Substitutions in a minibinder against a Rhizobium/Agrobacterium transcriptional regulator

A methionine on one of the target's helices marks the binding site, with a leucine beside it and acidic side chains nearby. The target is a transcriptional regulator from the Rhizobium/Agrobacterium group, possibly one domain of the full protein, and the binder has 73 residues.

Target sequence: MEADKQTVLLAEDDALVQMTLEEIMGDAGFNFVMVVTGQQAVDALEREPERFCALVTDIRMPGKLTGWDAAHRARELKPSLPVIYMTGDSAQEWRAHGVPDSVLLQKPFVPAQLVTALATLLNEAQTHMIHDPT

Starting binder: QRPPVRYAFAGEGFSRREKREFLRVLEKLRNDVDLEAAVLFATGKVRARVRLPDGVLVTVKYRFADLLEEYLN

Modelled complex:
């Protein structure tokens, strides 16, 4: 059933990266919502805070809000939400502004890098939920 | 005198020949559709952002093998 698929929030304004992300999500078996600004990402998170299993966001997008802003809001709403940032720059800004336990992907990245990061973060989040002891 | 089509290769292991063939395909494809951008995936899939006559942008799905046959073979 489609209800079994997890939904990833994708925030990216570049058409080439959007098409790459959408293909990766389909191949990996995720539903997704694509937004193109930080404000749209925040709006989606606020409207449906339990809908998304992860946020994958570019740092710089059109408008006032950045991927930093979207991720911080996401963690206010869901403190353990997996966050993956995408950047064309160095990791220095991520060390200063990234939410705890997030992952940075430097563009250009290969699809396997995103799938691996997402799988790792989702497994870590699920590990804190439970293992049935009985 | 058209600007180059934006493109990318998603994945690893693309040969020089594959890259060249993809670019040749895009130059021919843009004669048939209003092509804004395209990505070739290592799986052999192609996704293209195409502008329709009404100005709406859509993503069109191709297989690289089909494009090669249509435009280069």
């Amino acid at each position: 059933m489609e209800a079994d698929k997890q939904t990833v929030l994708l925030a990216e304004d570049d058409a080439l990266v959007q098409m790459t992300l959408e293909e990766i999500m389909g191949d990996a078996g995720f539903n997704f919502v694509m937004v193109v600004t930080g404000q749209q990402a925040v709006d989606a998170l606020e409207r449906e805070p339990e809908r998304f299993c992860a946020l994958v966001t570019d740092i710089r997008m059109p408008g006032k809000l950045t991927g930093w802003d979207a991720a911080h809001r996401a963690r206010e709403l869901k403190p353990s939400l997996p966050v993956i940032y995408m950047t064309g720059d160095s990791a220095q800004e991520w060390r200063a502004h990234g939410v705890p336990d997030s992952v940075l992907l430097q563009k250009p990245f290969v699809p396997a890098q995103l799938v691996t990061a997402l799988a790792t973060l989702l497994n870590e989040a699920q590990t804190h939920m439970i293992h049935d002891p009985t | 005198q058209r600007p180059p089509v934006r493109y990318a290769f998603a994945g690893e292991g693309f040969s020089r020949r594959e890259k060249r063939e993809f670019l040749r395909v895009l130059e021919k494809l843009r004669n048939d559709v209003d092509l804004e951008a395209a990505v070739l995936f290592a799986t052999g899939k192609v996704r293209a952002r195409v502008r329709l006559p009404d100005g709406v942008l859509v993503t069109v799905k191709y297989r690289f093998a089909d494009l090669l046959e249509e435009y280069l073979n």

Nothing here is measured: the structures are computed, and the effect of each sequence change is inferred from the predicted interface.

The starting binder meets the target mainly with its strands. Target Met19 lies against binder Val39, Arg47, Arg49 and Thr59, and target Leu16 against binder Arg6, Ala8, Ala37 and Val39. Binder Phe41 rests on target Thr20 and Glu23, and binder Glu12 on target Val110. Salt bridges join binder Arg6 to target Asp14, binder Lys45 to target Glu23 and Asp27, and binder Arg47 to target Glu23.

All substitutions are in the binder. Each mutant is made from, and compared with, the best design so far, called the baseline.

Mutant 1. Change: Arg47Leu. Predicted effect on the binder's hold on the target: much looser. In the baseline, Arg47 on the third strand lies against target Met19 and forms a salt bridge with target Glu23. With leucine there, the binder cannot be placed on the target with any confidence. Leucine would suit a methionine neighbor, but it is shorter than arginine and has no charge to offer the glutamate, so a nonpolar contact alone seems insufficient here. The starting design remains the baseline.

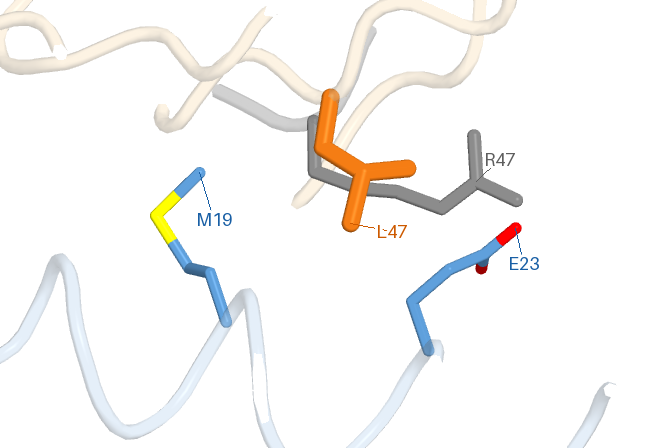
Arg47Leu beside target Met19 and Glu23, with the old side chain in gray, the new one in orange and the target's residues in blue. In every panel, a dashed line is a polar contact in that particular model; some don't hold up in repeat predictions, and the text doesn't count them.

Mutant 2. When Asn31Asp and Lys45Arg are applied, contact with the target is predicted to strengthen. Position 31, in the binder's first helix, makes no lasting contact with the target as either residue. At position 45 on the third strand, arginine keeps the salt bridges that lysine makes with target Glu23 and Asp27, and nearby binder Arg47 now also rests against Glu23. Arginine's broad guanidinium group may span neighboring carboxylates more easily than lysine's compact amine, although the gain cannot be assigned to either substitution alone. Both are carried forward in the new baseline.

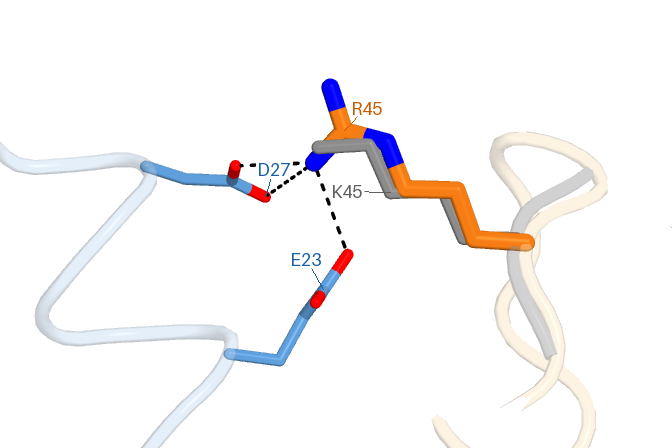
Lys45Arg with target Glu23 and Asp27.

Mutant 3. Glu12Met together with Val39Trp is predicted to be strongly unfavorable for binding. In the baseline, Glu12 reaches from a loop to target Val110, while Val39 on the second strand sits against target Leu16 and Met19. The mutant has no dependable binding arrangement. A tryptophan ring may be too large for the space that valine fills between sheet and helix, but the loop changes too, so the cause is not isolated. Neither substitution is kept.

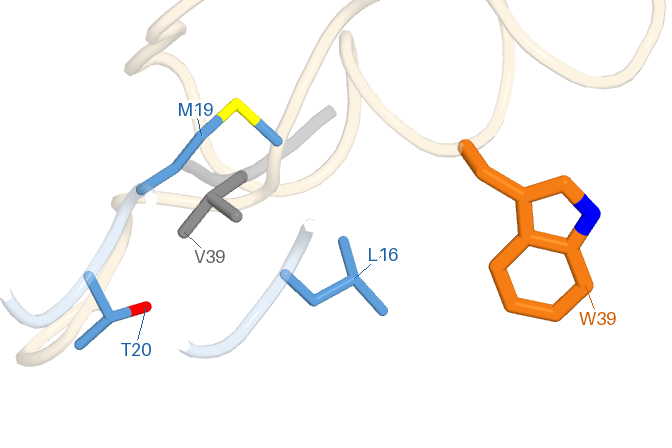
Val39Trp, laid onto the earlier design's pose, with target Leu16, Met19 and Thr20.

Mutant 4. Change: Glu12Asp and Arg45Phe. Expected effect on the binder's hold: much looser. The shorter Asp12 no longer stays in contact with target Val110. Phe45 only grazes target Glu23, and the salt bridges from this position to Glu23 and Asp27 are gone. Binder Lys61 picks up a salt bridge to Glu23, which evidently does not make up the difference. Removing a positive charge from an acidic patch is a plausible cause, though this pair does not separate it from the loop change. The baseline stands.

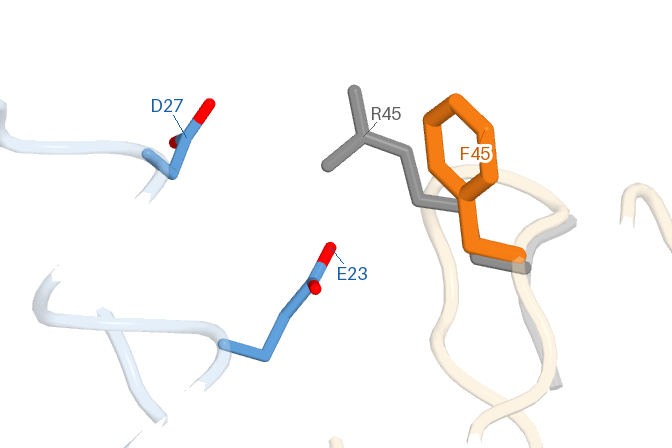
Arg45Phe with target Glu23 and Asp27.

Mutant 5. When Ala8Glu and Ala37Val are applied, predicted contact with the target weakens sharply. The original alanines, on the first and second strands, both touch target Leu16, and after the substitutions the model finds no convincing complex. Their small methyl groups probably let the leucine come close to the sheet. Glutamate would bring a charge against that nonpolar side chain and valine would add branched bulk, so either could be responsible. Both alanines stay.

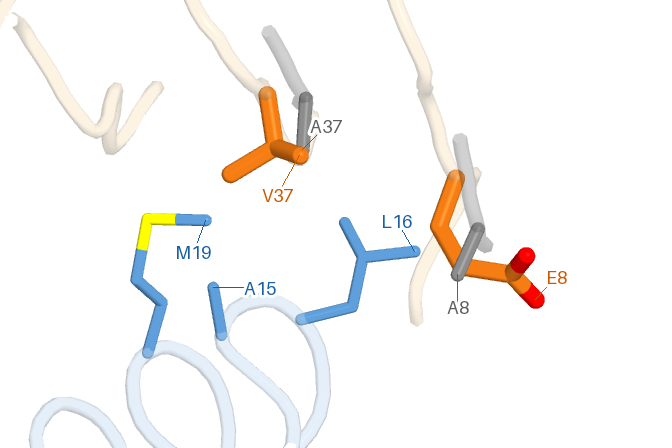
Ala37Val and Ala8Glu with target Ala15, Leu16 and Met19.

Mutant 6. Arg47Trp is computed to be strongly unfavorable for binding. The baseline arginine lies along target Met19 and Glu23 and pairs with the charge of Glu23, whereas the tryptophan mutant has no trustworthy position on the target. Tryptophan offers ample surface for a methionine, yet it fares as poorly as leucine does in mutant 1. Neither is charged, which suggests that this position needs a positive tip on a long, flexible chain. Arg47 is retained.

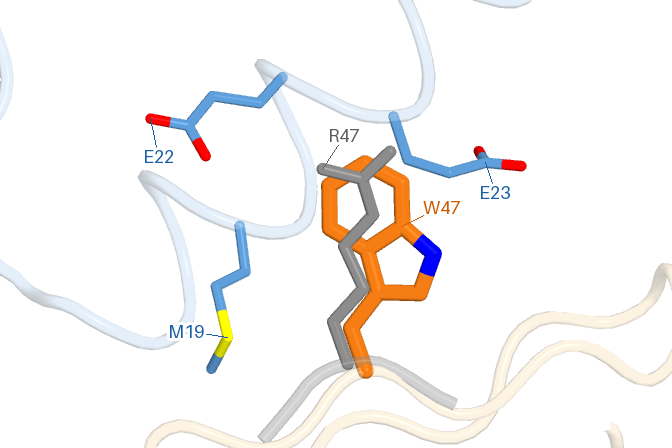
Arg47Trp with target Met19, Glu22 and Glu23.

Mutant 7. Change: Leu23Pro. Predicted effect on the binder's hold: neither appreciably tighter nor looser. Binder position 23 lies in the first helix, and neither leucine nor proline there keeps any contact with the target. Proline lacks the backbone NH used in helical hydrogen bonds and often bends a helix, but any such strain does not show in this outcome. The substitution is not adopted.

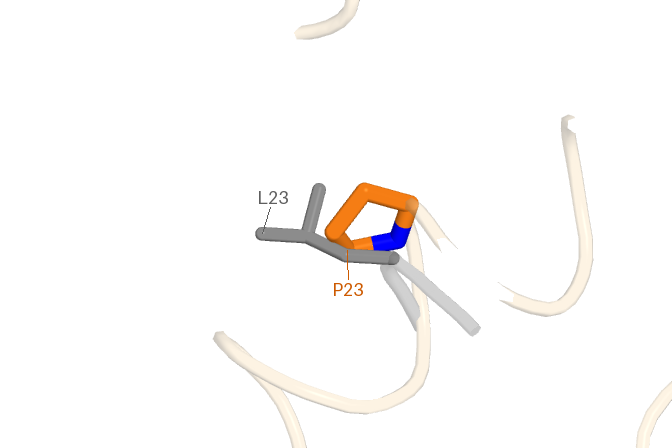
Leu23Pro, with no target residue close enough to be drawn.

Mutant 8. When Leu52Arg is applied, the modelled contact with the target strengthens. Position 52 belongs to the third strand but has no persistent contact with the target before or after the change, so the contacts do not explain the gain. An extra positive charge might help at a distance against an acidic surface, though that is only a guess. Arg52 joins Asp31 and Arg45 in the new baseline.

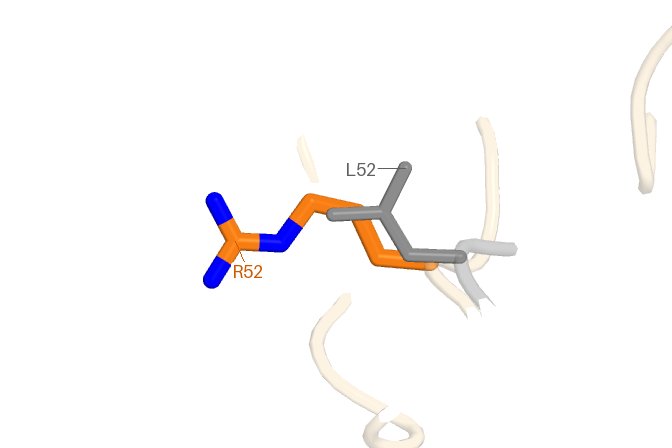
Leu52Arg, with no target residue near enough to show.

Mutant 9. Tyr7Ala is expected to be strongly unfavorable for binding. Tyr7, on the first strand, only brushes target Leu16, yet without it the binder has no reliable placement. So faint a contact hardly accounts for the loss. Side chains alternate sides along a strand, and Tyr7 lies between the target-facing Arg6 and Ala8, so its bulk may support the binder's own fold from behind. The baseline keeps the tyrosine.

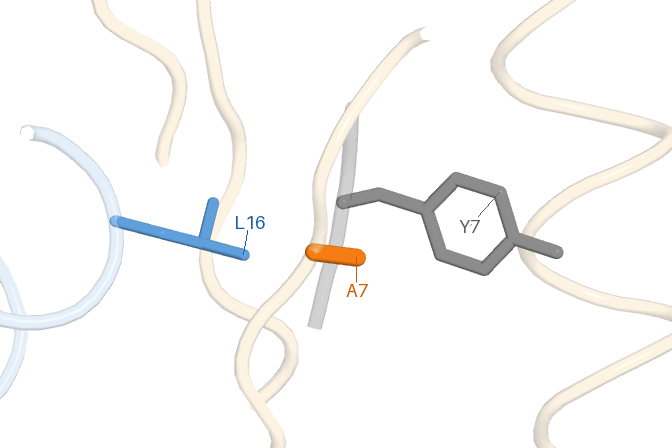
Tyr7Ala with target Leu16.

Mutant 10. Change: Arg45Tyr. Computed effect on the binder's hold: looser. Arginine's salt bridges to target Glu23 and Asp27 give way to a glancing contact between tyrosine and Glu23. As in mutant 4, binder Lys61 pairs with Glu23, and again the baseline is not matched. This time position 45 changes alone, so the loss belongs to it. A neutral ring, even with a hydroxyl group, appears to be a poor replacement for a positive charge beside these acids. Arg45 stays.

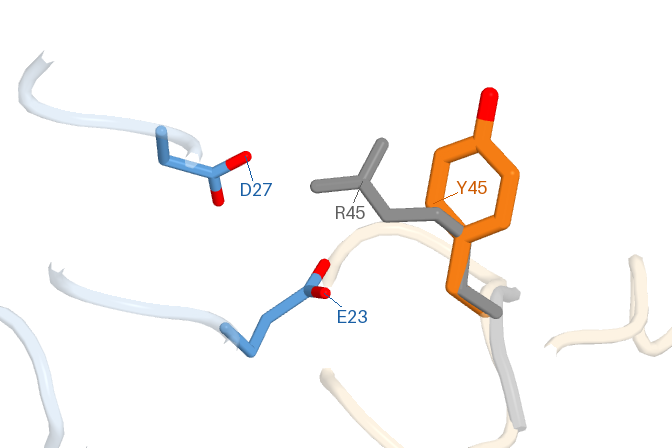
Arg45Tyr with target Glu23 and Asp27.

Mutant 11. When Tyr7Ile is applied, predicted contact with the target persists essentially unchanged. Isoleucine skims target Leu16 just as tyrosine does. Read alongside mutant 9, this suggests that position 7 needs a sizeable hydrophobic side chain and can do without the aromatic ring or hydroxyl. Isoleucine is also well suited to strands, which fits a structural role. With no clear gain, the baseline is left as it is.

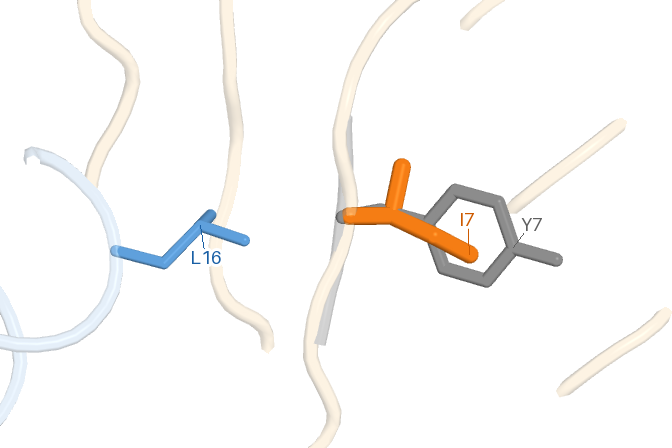
Tyr7Ile with target Leu16.

Mutant 12. Arg6Leu combined with Gly11Tyr is predicted to be very unfavorable for binding. In the baseline, Arg6 on the first strand forms a salt bridge with target Asp14 and leans on target Leu16, while Gly11 in the following loop lightly touches target Val110 and Pro111. The model cannot settle on a complex for the mutant. Leucine cannot pair with the aspartate, and tyrosine may crowd the loop or forbid a backbone shape open to glycine. Their shares of the loss are unknown, and both are dropped.

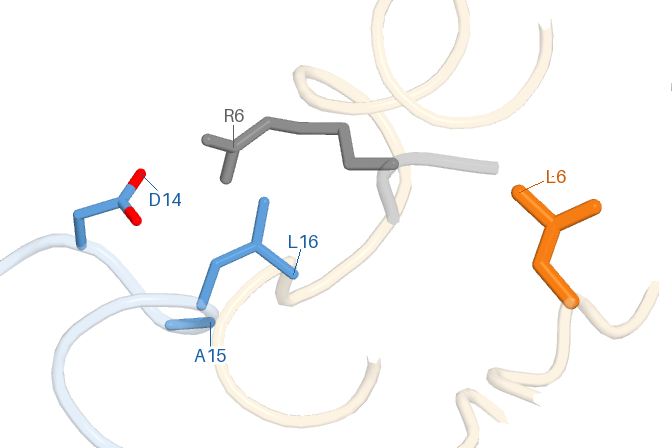
Arg6Leu, laid onto the earlier design's pose, with target Asp14, Ala15 and Leu16.

Mutant 13. Change: Val39Phe and Arg45Lys. Predicted effect on the binder's hold: much looser. The baseline has Val39 against target Leu16 and Met19, and Arg45 paired with target Glu23 and Asp27, but the mutant gives no credible bound structure. Lysine makes those same salt bridges in the starting design, so suspicion falls mainly on phenylalanine. Like the tryptophan of mutant 3, it may overfill the space at position 39, although neither ring is tested alone. The baseline is unchanged.

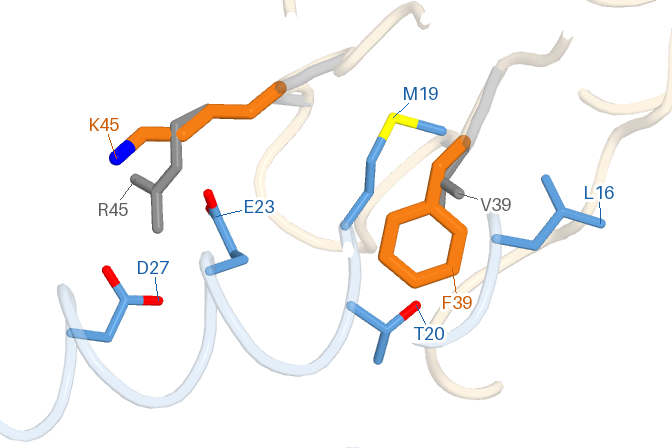
Val39Phe and Arg45Lys, laid onto the earlier design's pose, with target Leu16, Met19, Thr20, Glu23 and Asp27.

Mutant 14. When Ala37Tyr is applied, contact with the target is expected to weaken greatly. Ala37 on the second strand sits against target Leu16, and this substitution alone leaves the binder's placement uncertain. The likely reason is steric, with a large ring occupying room that the target's helix needs. That reading also fits mutant 5, which includes a more modest enlargement at the same position. Alanine is retained.

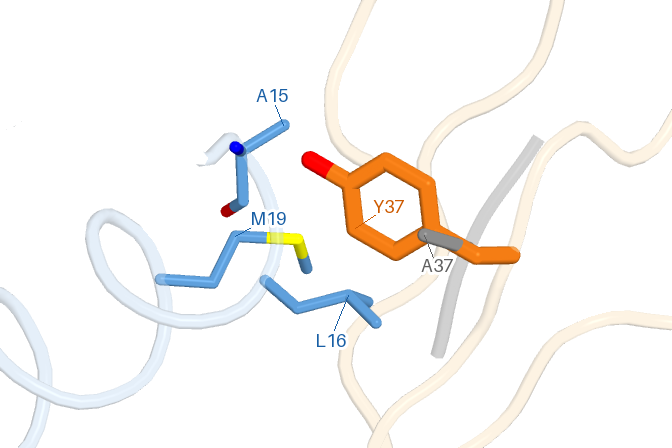
Ala37Tyr with target Ala15, Leu16 and Met19.

Mutant 15. Arg49Glu is strongly unfavorable for predicted binding. In this baseline, Arg49 on the third strand hydrogen-bonds to target Gln18, lies against target Met19 and forms a salt bridge with target Glu22. With glutamate, no well-defined complex emerges. The charge reversal probably turns attraction to Glu22 into repulsion, and the shorter side chain would have less reach toward Gln18 and less surface for Met19. The baseline keeps Arg49.

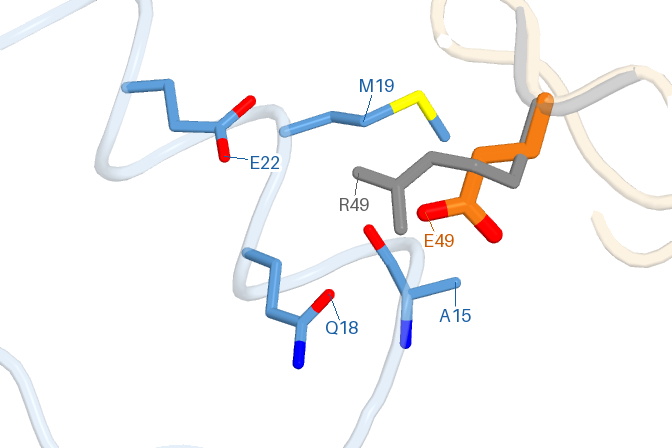
Arg49Glu, laid onto the earlier design's pose, with target Ala15, Gln18, Met19 and Glu22.

Mutant 16. Change: Ala10Gly and Ala48Phe. Modelled effect on the binder's hold: looser. Ala10 on the first strand makes slight contact with target Thr20 and Pro111, which glycine gives up. On the third strand, position 48 only grazes target Met19 whether it is alanine or phenylalanine, so the ring adds no evident contact. Glycine may loosen its strand, or phenylalanine may disturb the binder's interior, and the pair cannot tell these apart. Neither is carried forward.

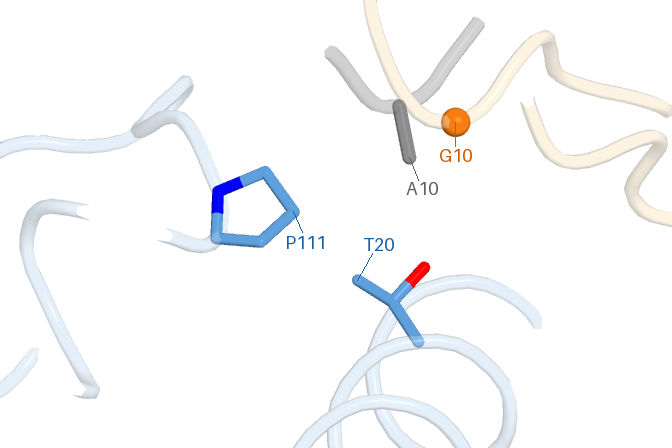
Ala10Gly with target Thr20 and Pro111.

Mutant 17. When Leu23Pro is applied to the present baseline, predicted contact with the target strengthens. This helix position still makes no sustained contact with the target as either residue, so the contacts offer no explanation. The same substitution is neutral in mutant 7, whose background differs only in lacking Arg52. The gain may depend on that background or reflect variation between predictions, and it is weak grounds for putting prolines in helices. Pro23 enters the new baseline.

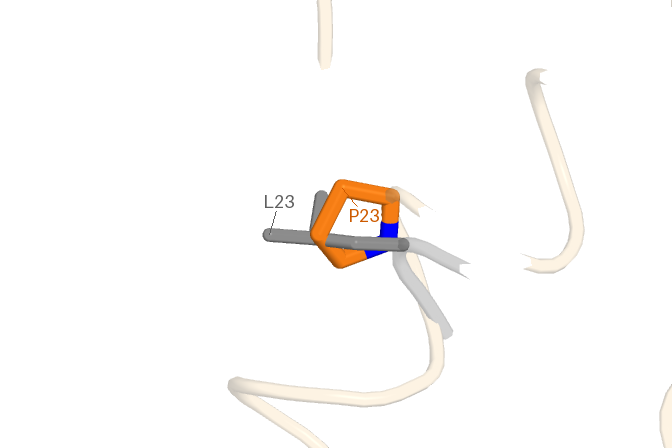
Leu23Pro, with no target residue within range of the close-up.

Mutant 18. Glu12Ala together with Arg47Asp is computed to be highly unfavorable for binding. In the current baseline, Glu12 rests on target Val110, and Arg47 lies against target Met19, Glu22 and Glu23, forming salt bridges with the glutamates. The mutant cannot be positioned reliably. Aspartate would put a short, negative side chain next to those acids, and the losses with leucine and tryptophan at position 47 make it the likelier cause. The pair is discarded.

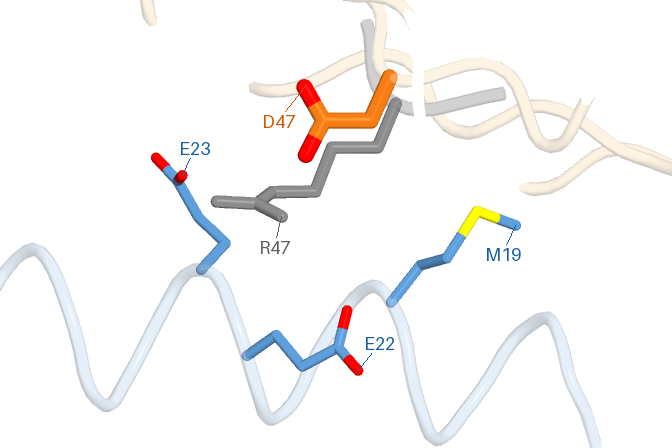
Arg47Asp with target Met19, Glu22 and Glu23.

Mutant 19. Change: Glu12Ala. Predicted effect on the binder's hold: about the same as before. Alanine gives up the loop's contact with target Val110 at no evident cost, so that contact appears dispensable. Because the baseline is the same as for mutant 18, the result points to Arg47Asp as the source of that loss. It also suggests, less directly, that the substitutions at positions 39 and 45 matter more than those at position 12 in mutants 3 and 4. Glu12 is kept.

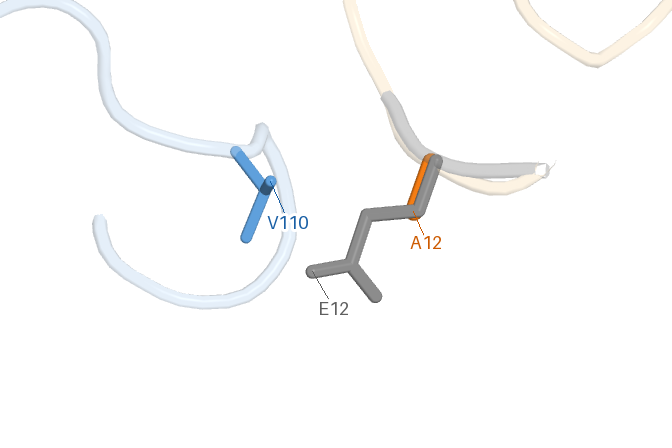
Glu12Ala with target Val110.

The best design overall is mutant 17, which carries Leu23Pro, Asn31Asp, Lys45Arg and Leu52Arg. Its interface is modelled with confidence, and its predicted binding is far better than that of the starting design. Of its substituted residues, only Arg45 is in steady contact with the target.

Final binder: QRPPVRYAFAGEGFSRREKREFPRVLEKLRDDVDLEAAVLFATGRVRARVRRPDGVLVTVKYRFADLLEEYLN

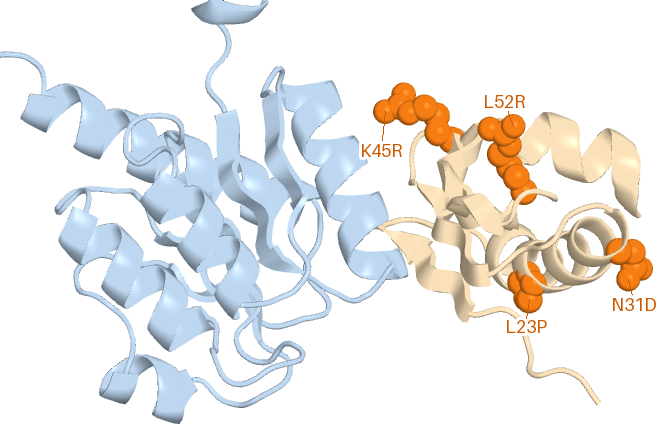
The whole final complex, with the target in pale blue, the binder in pale orange and the side chains that differ from the start as orange spheres.

Against this target, the predictions favor a sheet with small nonpolar side chains over Leu16 and Met19, bordered by long, positive ones. Binder Ala8, Ala37 and Val39 form the nonpolar patch. Every mutant that enlarges it does much worse, though only Ala37Tyr is tested alone. Binder Phe41 and Thr59 complete the contact with the target's helix, but are never varied.

Along the third strand, the predictions favor arginine at binder position 45 for target Glu23 and Asp27, at 47 for Met19, Glu22 and Glu23, and at 49 for Gln18 and Met19, close to Glu22. Lysine makes the same salt bridges at position 45. Binder Arg6 plays a similar part at target Asp14, with less direct evidence. Binder position 7 appears to need hydrophobic bulk, either tyrosine or isoleucine, while position 12 tolerates alanine. The changes to avoid are neutral or acidic replacements for the arginines facing the target's acids, large rings over target Leu16 and Met19, and trimming binder position 7 to alanine.